# Designing a minibinder against a CoA-binding protein

The target is a CoA-binding protein from a Bacteroidales bacterium.

Target sequence: MTKKESVEQFLNSKCIAIIGVSSNPKTYSRMVYDAFCERGYNVLAVNPKLTEINGAKCYPTINSLPEAVDAVIIIIKGEKAKDILNDAINKGFKNIWMHFGCNLKNPETITMGKDINLISGECAFMWLQPVEGFHKFHRFVKGLFSQEHR

Starting binder: SEFEELLSAVLEELKEFAANFDNLTEADEFVVMYQIAKMITGDEELAKEVFRALVEIFDKESDDDDDEYQ

Backbone model:
Amino acid sequence: MTKKESVEQFLNSKCIAIIGVSSNPKTYSRMVYDAFCERGYNVLAVNPKLTEINGAKCYPTINSLPEAVDAVIIIIKGEKAKDILNDAINKGFKNIWMHFGCNLKNPETITMGKDINLISGECAFMWLQPVEGFHKFHRFVKGLFSQEHR
Amino acid sequence: SEFEELLSAVLEELKEFAANFDNLTEADEFVVMYQIAKMITGDEELAKEVFRALVEIFDKESDDDDDEYQ
């Protein structure tokens, strides 16, 4: 499966949990969460220090997530990311995204031989589309520039 | 340097793009920023390097980690 196919399969999930979302709207982790929300994804936040984010329920652990959740994004740095990856595997997640910045070396060795769609080293902002109106407008403007250049 | 010039070019184009749209959120700016990096560089790997550098600068400025999953 190509990287594009793996990401498309992940993003086609019905409900996505995002592990490590900050309450601060100006942080990288919170902006990832907000980007998914803005595009109409069904996303749930997990952070053991929070009960809500922006009026929505925040879950304390992976184990507290509803059964409807079928994909997980891990935005946790360092060795803690390894523990969370193992928890996700043990919970039975088949779609796991070790987000850009986790710095976990060789996560594929942990998932090798398992029926798991693992994405690692990718940033959600590289794969999400701009809000459709903005995307079409920007393409139109660049199209006009390209015609003039030619 | 040429890399620093690419960073500046992406940010300048993003600023111009954002000026033409009312409700562009900070999160959507990152999505658009990557698209602009691809258009300016014409090279997906260089665009990723430029985008990662810009994200890292932003993440460094957002230094409150107390809400991270522990």

All structures and binding changes here are computed predictions, not laboratory measurements.

## The binder's tail and the start of helix 2

How does D65L affect this binder compared with its parent, the starting design? It is predicted to outperform it and becomes the new parent. D65, at the end of helix 3, has no steady target contact, while leucine grazes target N24, K26 and T27. Elsewhere, binder L24 and M39 gain packing against target V131 and F134, and binder R52 and Y69 lose target M126 and V46. These scattered shifts offer no clear explanation.

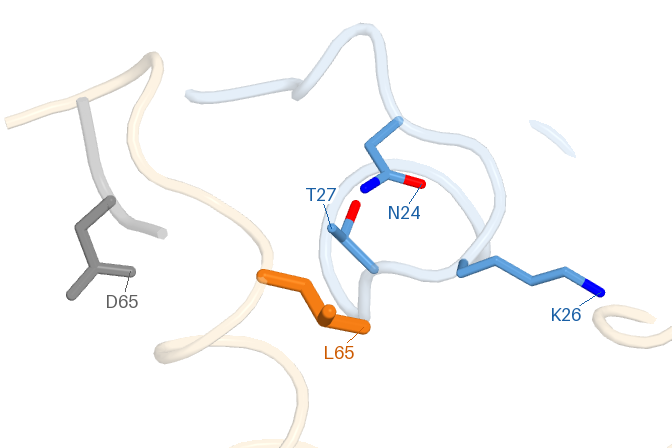
D65L beside target N24, K26 and T27, with the old side chain gray, the new one orange and target residues blue. In every panel, a dashed line is a polar contact in that particular model; the discussion ignores those that don't recur across predictions.

Is D28E+F51W+E68T an upgrade over the parent? No, it is a large predicted downgrade, with no reliable bound structure. In the parent, D28 forms a salt bridge with target R39, F51 rests against target C123, F125 and M126, and the tail residue E68 makes only glancing contact. A longer acid or bulkier ring may fit poorly, but neither is tested alone.

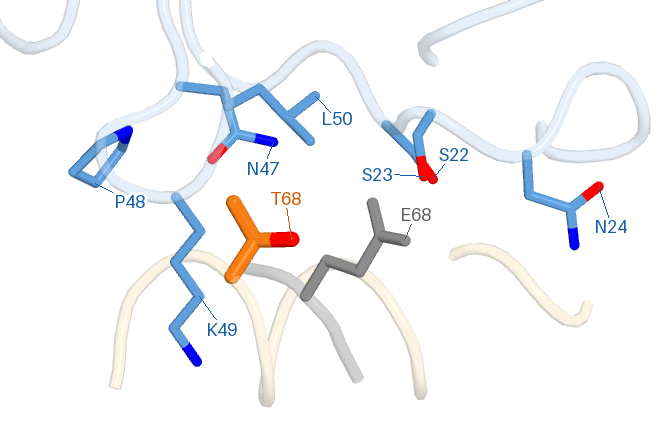
E68T near target N47, P48 and K49.

Briefly, what does E13K+F17L+Y34H+L65R do to predicted binding? It impairs it severely, and the binder cannot be placed with confidence. E13K reverses a charge paired with target K142. F17L removes a ring from target F134 and F137, Y34H alters the contact with target M126, and L65R adds positive charge near target K26. Repulsion and lost packing could both contribute.

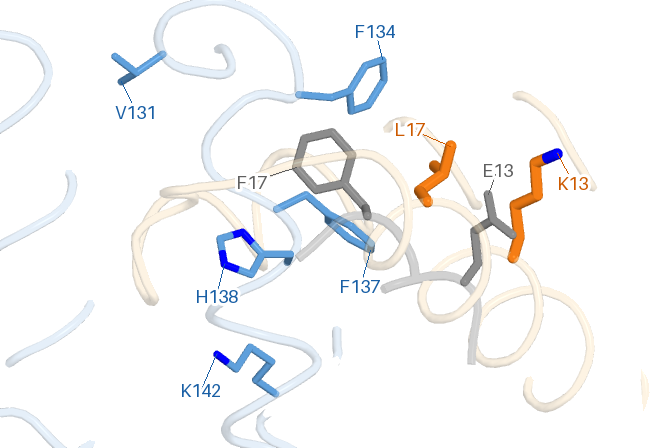
F17L and E13K with target F134, F137 and K142.

How does D28S alone compare with the parent? It is expected to underperform by far, with no dependable binding position. Early in helix 2, D28 touches target V131 and pairs with target R39, despite the like charge of nearby target E38. Serine cannot form that salt bridge, which may matter in this parent.

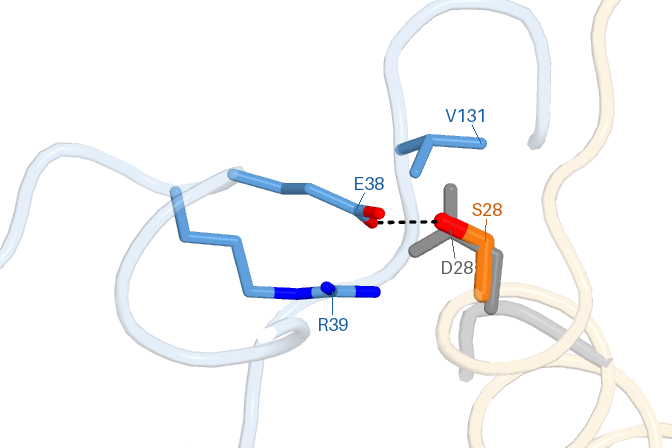
D28S with target E38, R39 and V131.

## Helices 2 and 3 around target F125 and M126

Is L24V+T25S+K48D+D64G an upgrade? Yes, it is a predicted upgrade, and all four mutations carry forward. D48 keeps the contact with target M126 while removing a positive charge near target K3, plausibly easing repulsion. S25 retains the hydrogen bond to target E38, V24 loses target V131, and position 64 has no steady contact either way. Binder R52 gains a hydrogen bond to the target G121 backbone and packing against target M126, while binder E56 reaches target F100. No single mutation can take the credit.

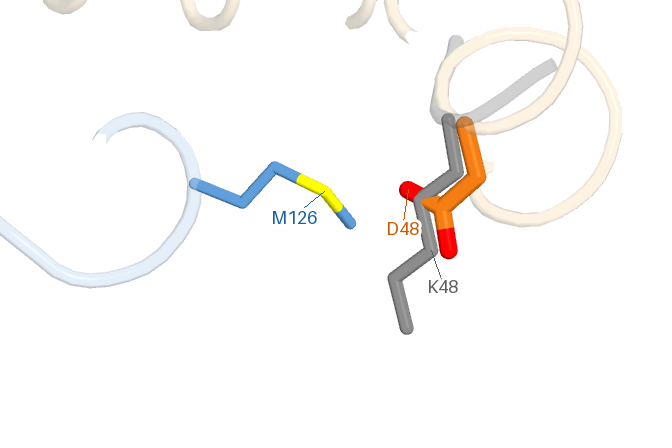
K48D beside target M126.

What does E16D+F51I+D59Y+L65Q mean for predicted binding? It greatly impairs it, leaving no trustworthy complex. F51I removes the ring facing target C123, F125 and M126, and D59Y gives up a salt bridge with target K77. Either may be costly, though the mutations also alter E16, which touches target F140, and L65, whose backbone bonds to target N24.

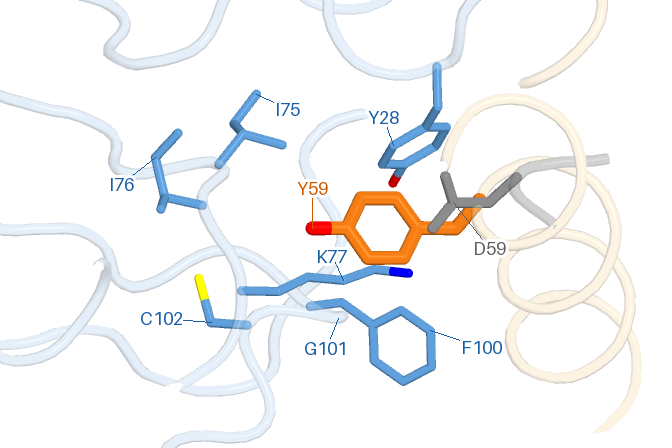
D59Y near target Y28, K77 and F100.

How does F30Y fare against the parent? It is predicted to underperform badly. Both rings pack from helix 2 against target M31 and F125, but in the mutant, binder F58 loses target T27, Y28 and M31. The added hydroxyl may be hard to accommodate in this nonpolar patch, disturbing the neighboring helix.

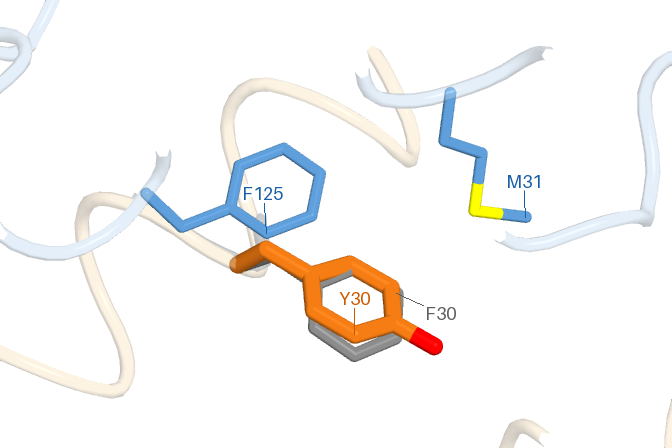
F30Y against target M31 and F125.

## The binder's aromatic side chains

Is D28N+F51W+F58L+Y69H a step up from the parent? No, it is a steep predicted downgrade, and the binding position becomes uncertain. D28N neutralizes the partner of target R39, F51W enlarges a central ring, and F58L removes the ring against target T27, Y28 and M31. In the tail, Y69H puts a smaller, more polar ring where tyrosine meets target I19, P48 and I76. The effects cannot be separated.

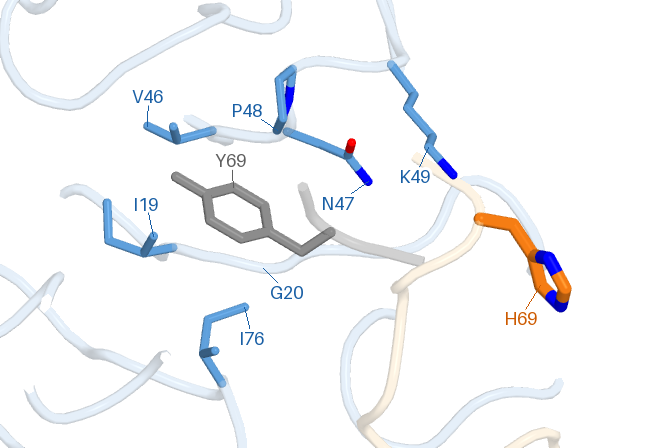
Y69H with target I19, P48 and I76.

In short, how does Y34L+I36Y+F51V+Y69F change predicted binding? It impairs it heavily, and no convincing complex emerges. Binder Y34 and F51 both touch target M126, so shrinking them together may leave that patch poorly covered. I36Y adds bulk near target F137, and Y69F keeps the tail's ring but drops its hydroxyl.

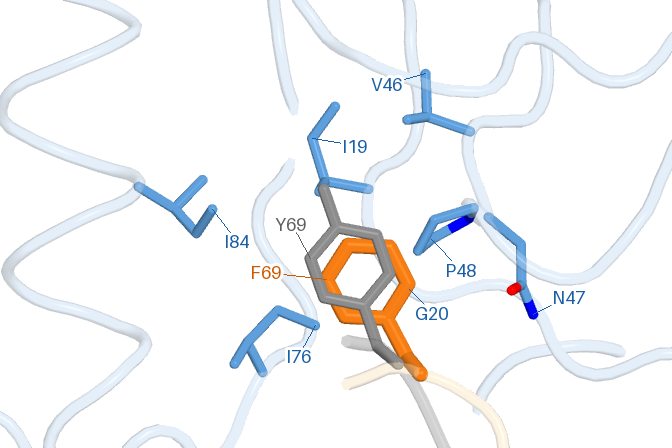
Y69F with target I19, V46, I76 and I84.

## Around the target helix bearing M31

How does E16W+A27L+S62I+L65E affect the binder? It is expected to fall far below the parent, with no reliable placement. Binder A27 sits against target M31, D34 and A35, where leucine may not fit. The other mutations alter residues beside target F140 and the target stretch from N24 to Y28, so crowding is only one candidate.

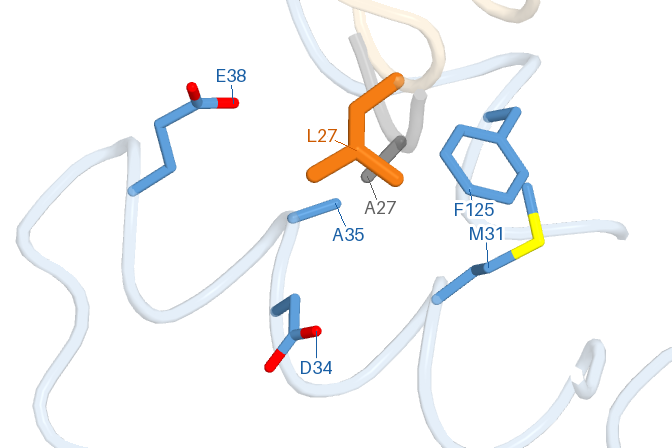
A27L beside target M31, D34 and A35.

Does A27K+F30L+M39F+E68D upgrade the parent? No, it is a major predicted downgrade, with the bound arrangement unresolved. A27K again enlarges a small contact residue, while F30L takes the ring away from target M31 and F125. Both may spoil the fit of helix 2. M39F changes a residue packed against target V141 and F145, and E68D shortens one whose backbone bonds to target K49.

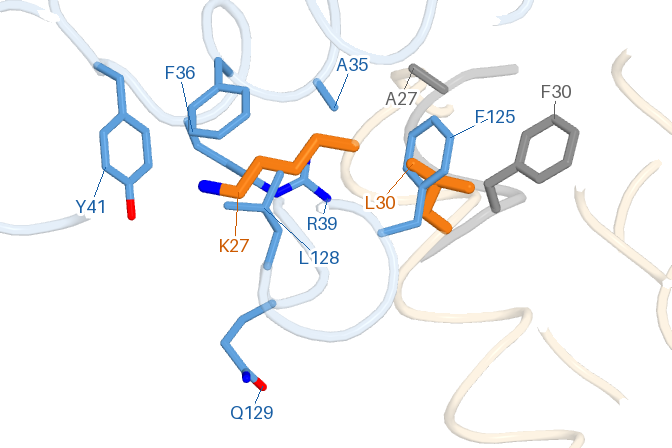
A27K and F30L with target A35, R39 and F125.

Briefly, what does S62M do to predicted binding? It impairs it. In helix 3, S62 only brushes target K26, T27 and Y28, whereas methionine packs against K26. However, binder A27 loses target D34, binder F58 loses target T27, and binder D67 loses a hydrogen bond to the target S23 backbone. The longer side chain may nudge the binder out of position.

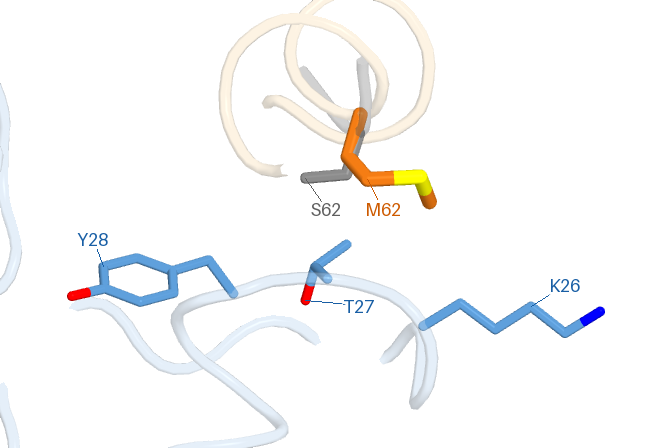
S62M near target K26, T27 and Y28.

## Contacts across the helices and tail

How does Y34A+F51Q+R52K+E68Q compare with the parent? It is predicted to do far worse and yields no credible complex. Binder Y34, F51 and R52 all touch target M126, and R52 also bonds to target G121 and E122. Removing two rings probably strips nonpolar packing, and lysine may not reproduce arginine's bonds. E68 contacts target K49 through its backbone, so its replacement is harder to interpret.

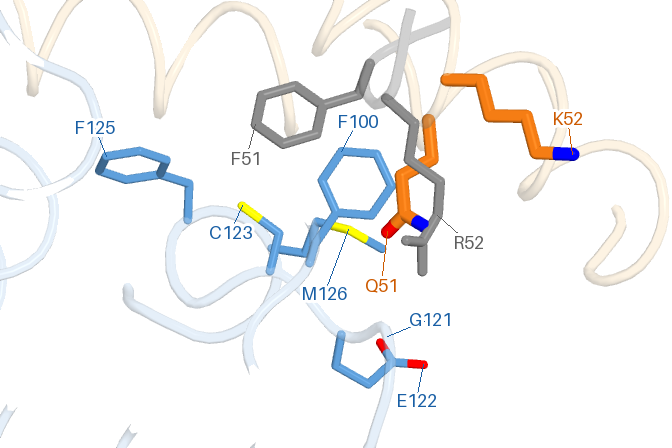
F51Q and R52K with target E122, F125 and M126.

Is E13D+F30S+Y69L an upgrade? No, it is a large predicted downgrade, without a dependable bound structure. F30S puts a small polar group where a ring meets target M31 and F125. Y69L removes the ring beside target I19, P48 and I76, and E13D shortens a residue now touching target F145. Lost aromatic packing is a plausible cause.

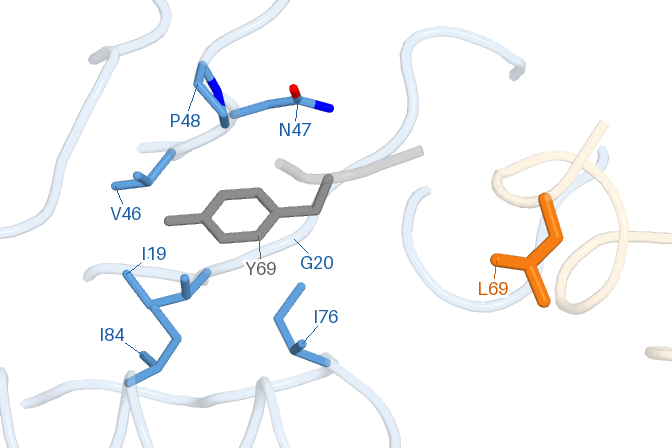
Y69L with target I19, P48 and I76.

What does F17L+I40V+D66P do to predicted binding? It impairs it. L17 keeps target F137 but loses target F140, and V40 no longer reaches target F145. P66 trades a hydrogen bond to target T27 for packing against target G20 and S22. Binder E26, F58 and D67 also lose contacts. Reduced nonpolar coverage or a stiffer tail could be responsible.

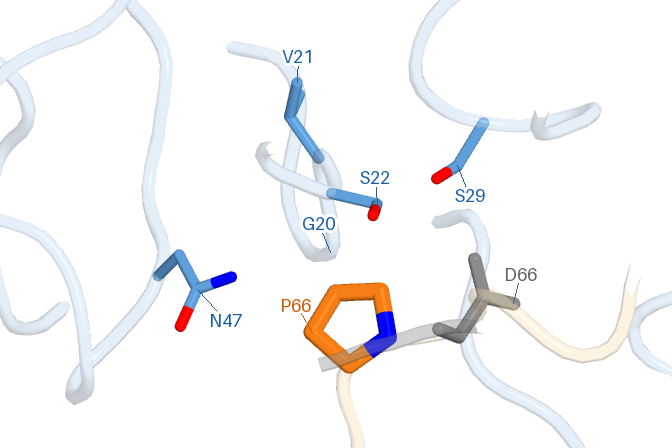
D66P near target G20 and S22.

How does D28S+D59M+D67E affect the binder relative to the parent? It is predicted to outperform it by far and becomes the parent. S28 replaces the salt bridge and a bond to the target V131 backbone with hydrogen bonds to target E38 and R39. M59 gives up the salt bridge to target K77, but keeps target Y28 and adds target F100 and G101. E67 loses bonds to target S22 and S23 and only skims target K49.

A neutral hydroxyl may suit the adjacent opposite charges, and flexible methionine may suit the aromatic surface. Yet D28S alone fares very poorly in an earlier parent, so its effect appears to depend on the surrounding mutations.

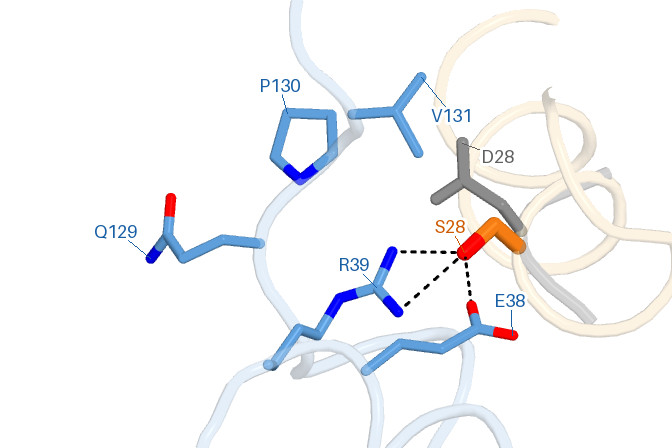
D28S with target E38, R39, P130 and V131.

Is A27S an upgrade over this parent? No, it is a sharp predicted downgrade. Serine keeps target M31 and A35, loses target D34 and gains a hydrogen bond to target E38, while binder F21 picks up target K136. These contacts do not explain so large a drop, although a hydroxyl may be costly to bury here.

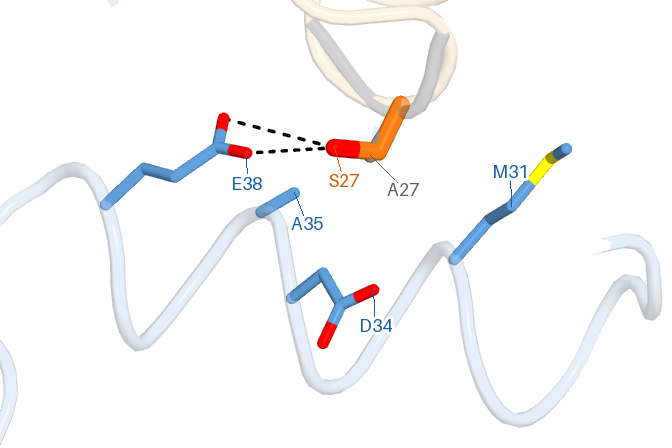
A27S with target M31, D34, A35 and E38.

## What this target wants from a binder

The best design combines D65L, L24V+T25S+K48D+D64G and D28S+D59M+D67E, and is predicted to bind far better than the start.

Final binder: SEFEELLSAVLEELKEFAANFDNVSEASEFVVMYQIAKMITGDEELADEVFRALVEIFMKESDGLDEEYQ

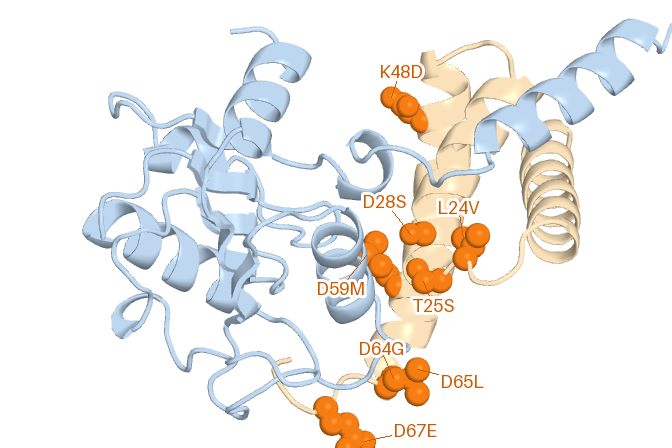
The final complex, with the target pale blue, the binder pale orange and side chains that differ from the start as orange spheres.

The predictions favor an aromatic center: binder F30 against target M31 and F125, binder Y34 and F51 around target M126, and binder F58 against target Y28 and M31. On the flanks, binder F17 and M39 cover the region around target F134, and binder Y69 lies against target I19, P48 and I76. Of these, only F30 is tested alone, and even tyrosine is strongly disfavored there.

They also favor small side chains facing the target's M31 helix, with alanine at binder position 27 and serine at 62. In combination, they favor serines at 25 and 28 bonding to target E38, aspartate instead of lysine at 48, and methionine at 59 against target Y28 and F100. The best design keeps R52 paired with target E122 and leucine at 65.

The changes to avoid, on these predictions, are adding polarity at binder positions 27 or 30, adding bulk at 27 or 62, replacing several interface rings at once, and introducing S28 without its accompanying mutations.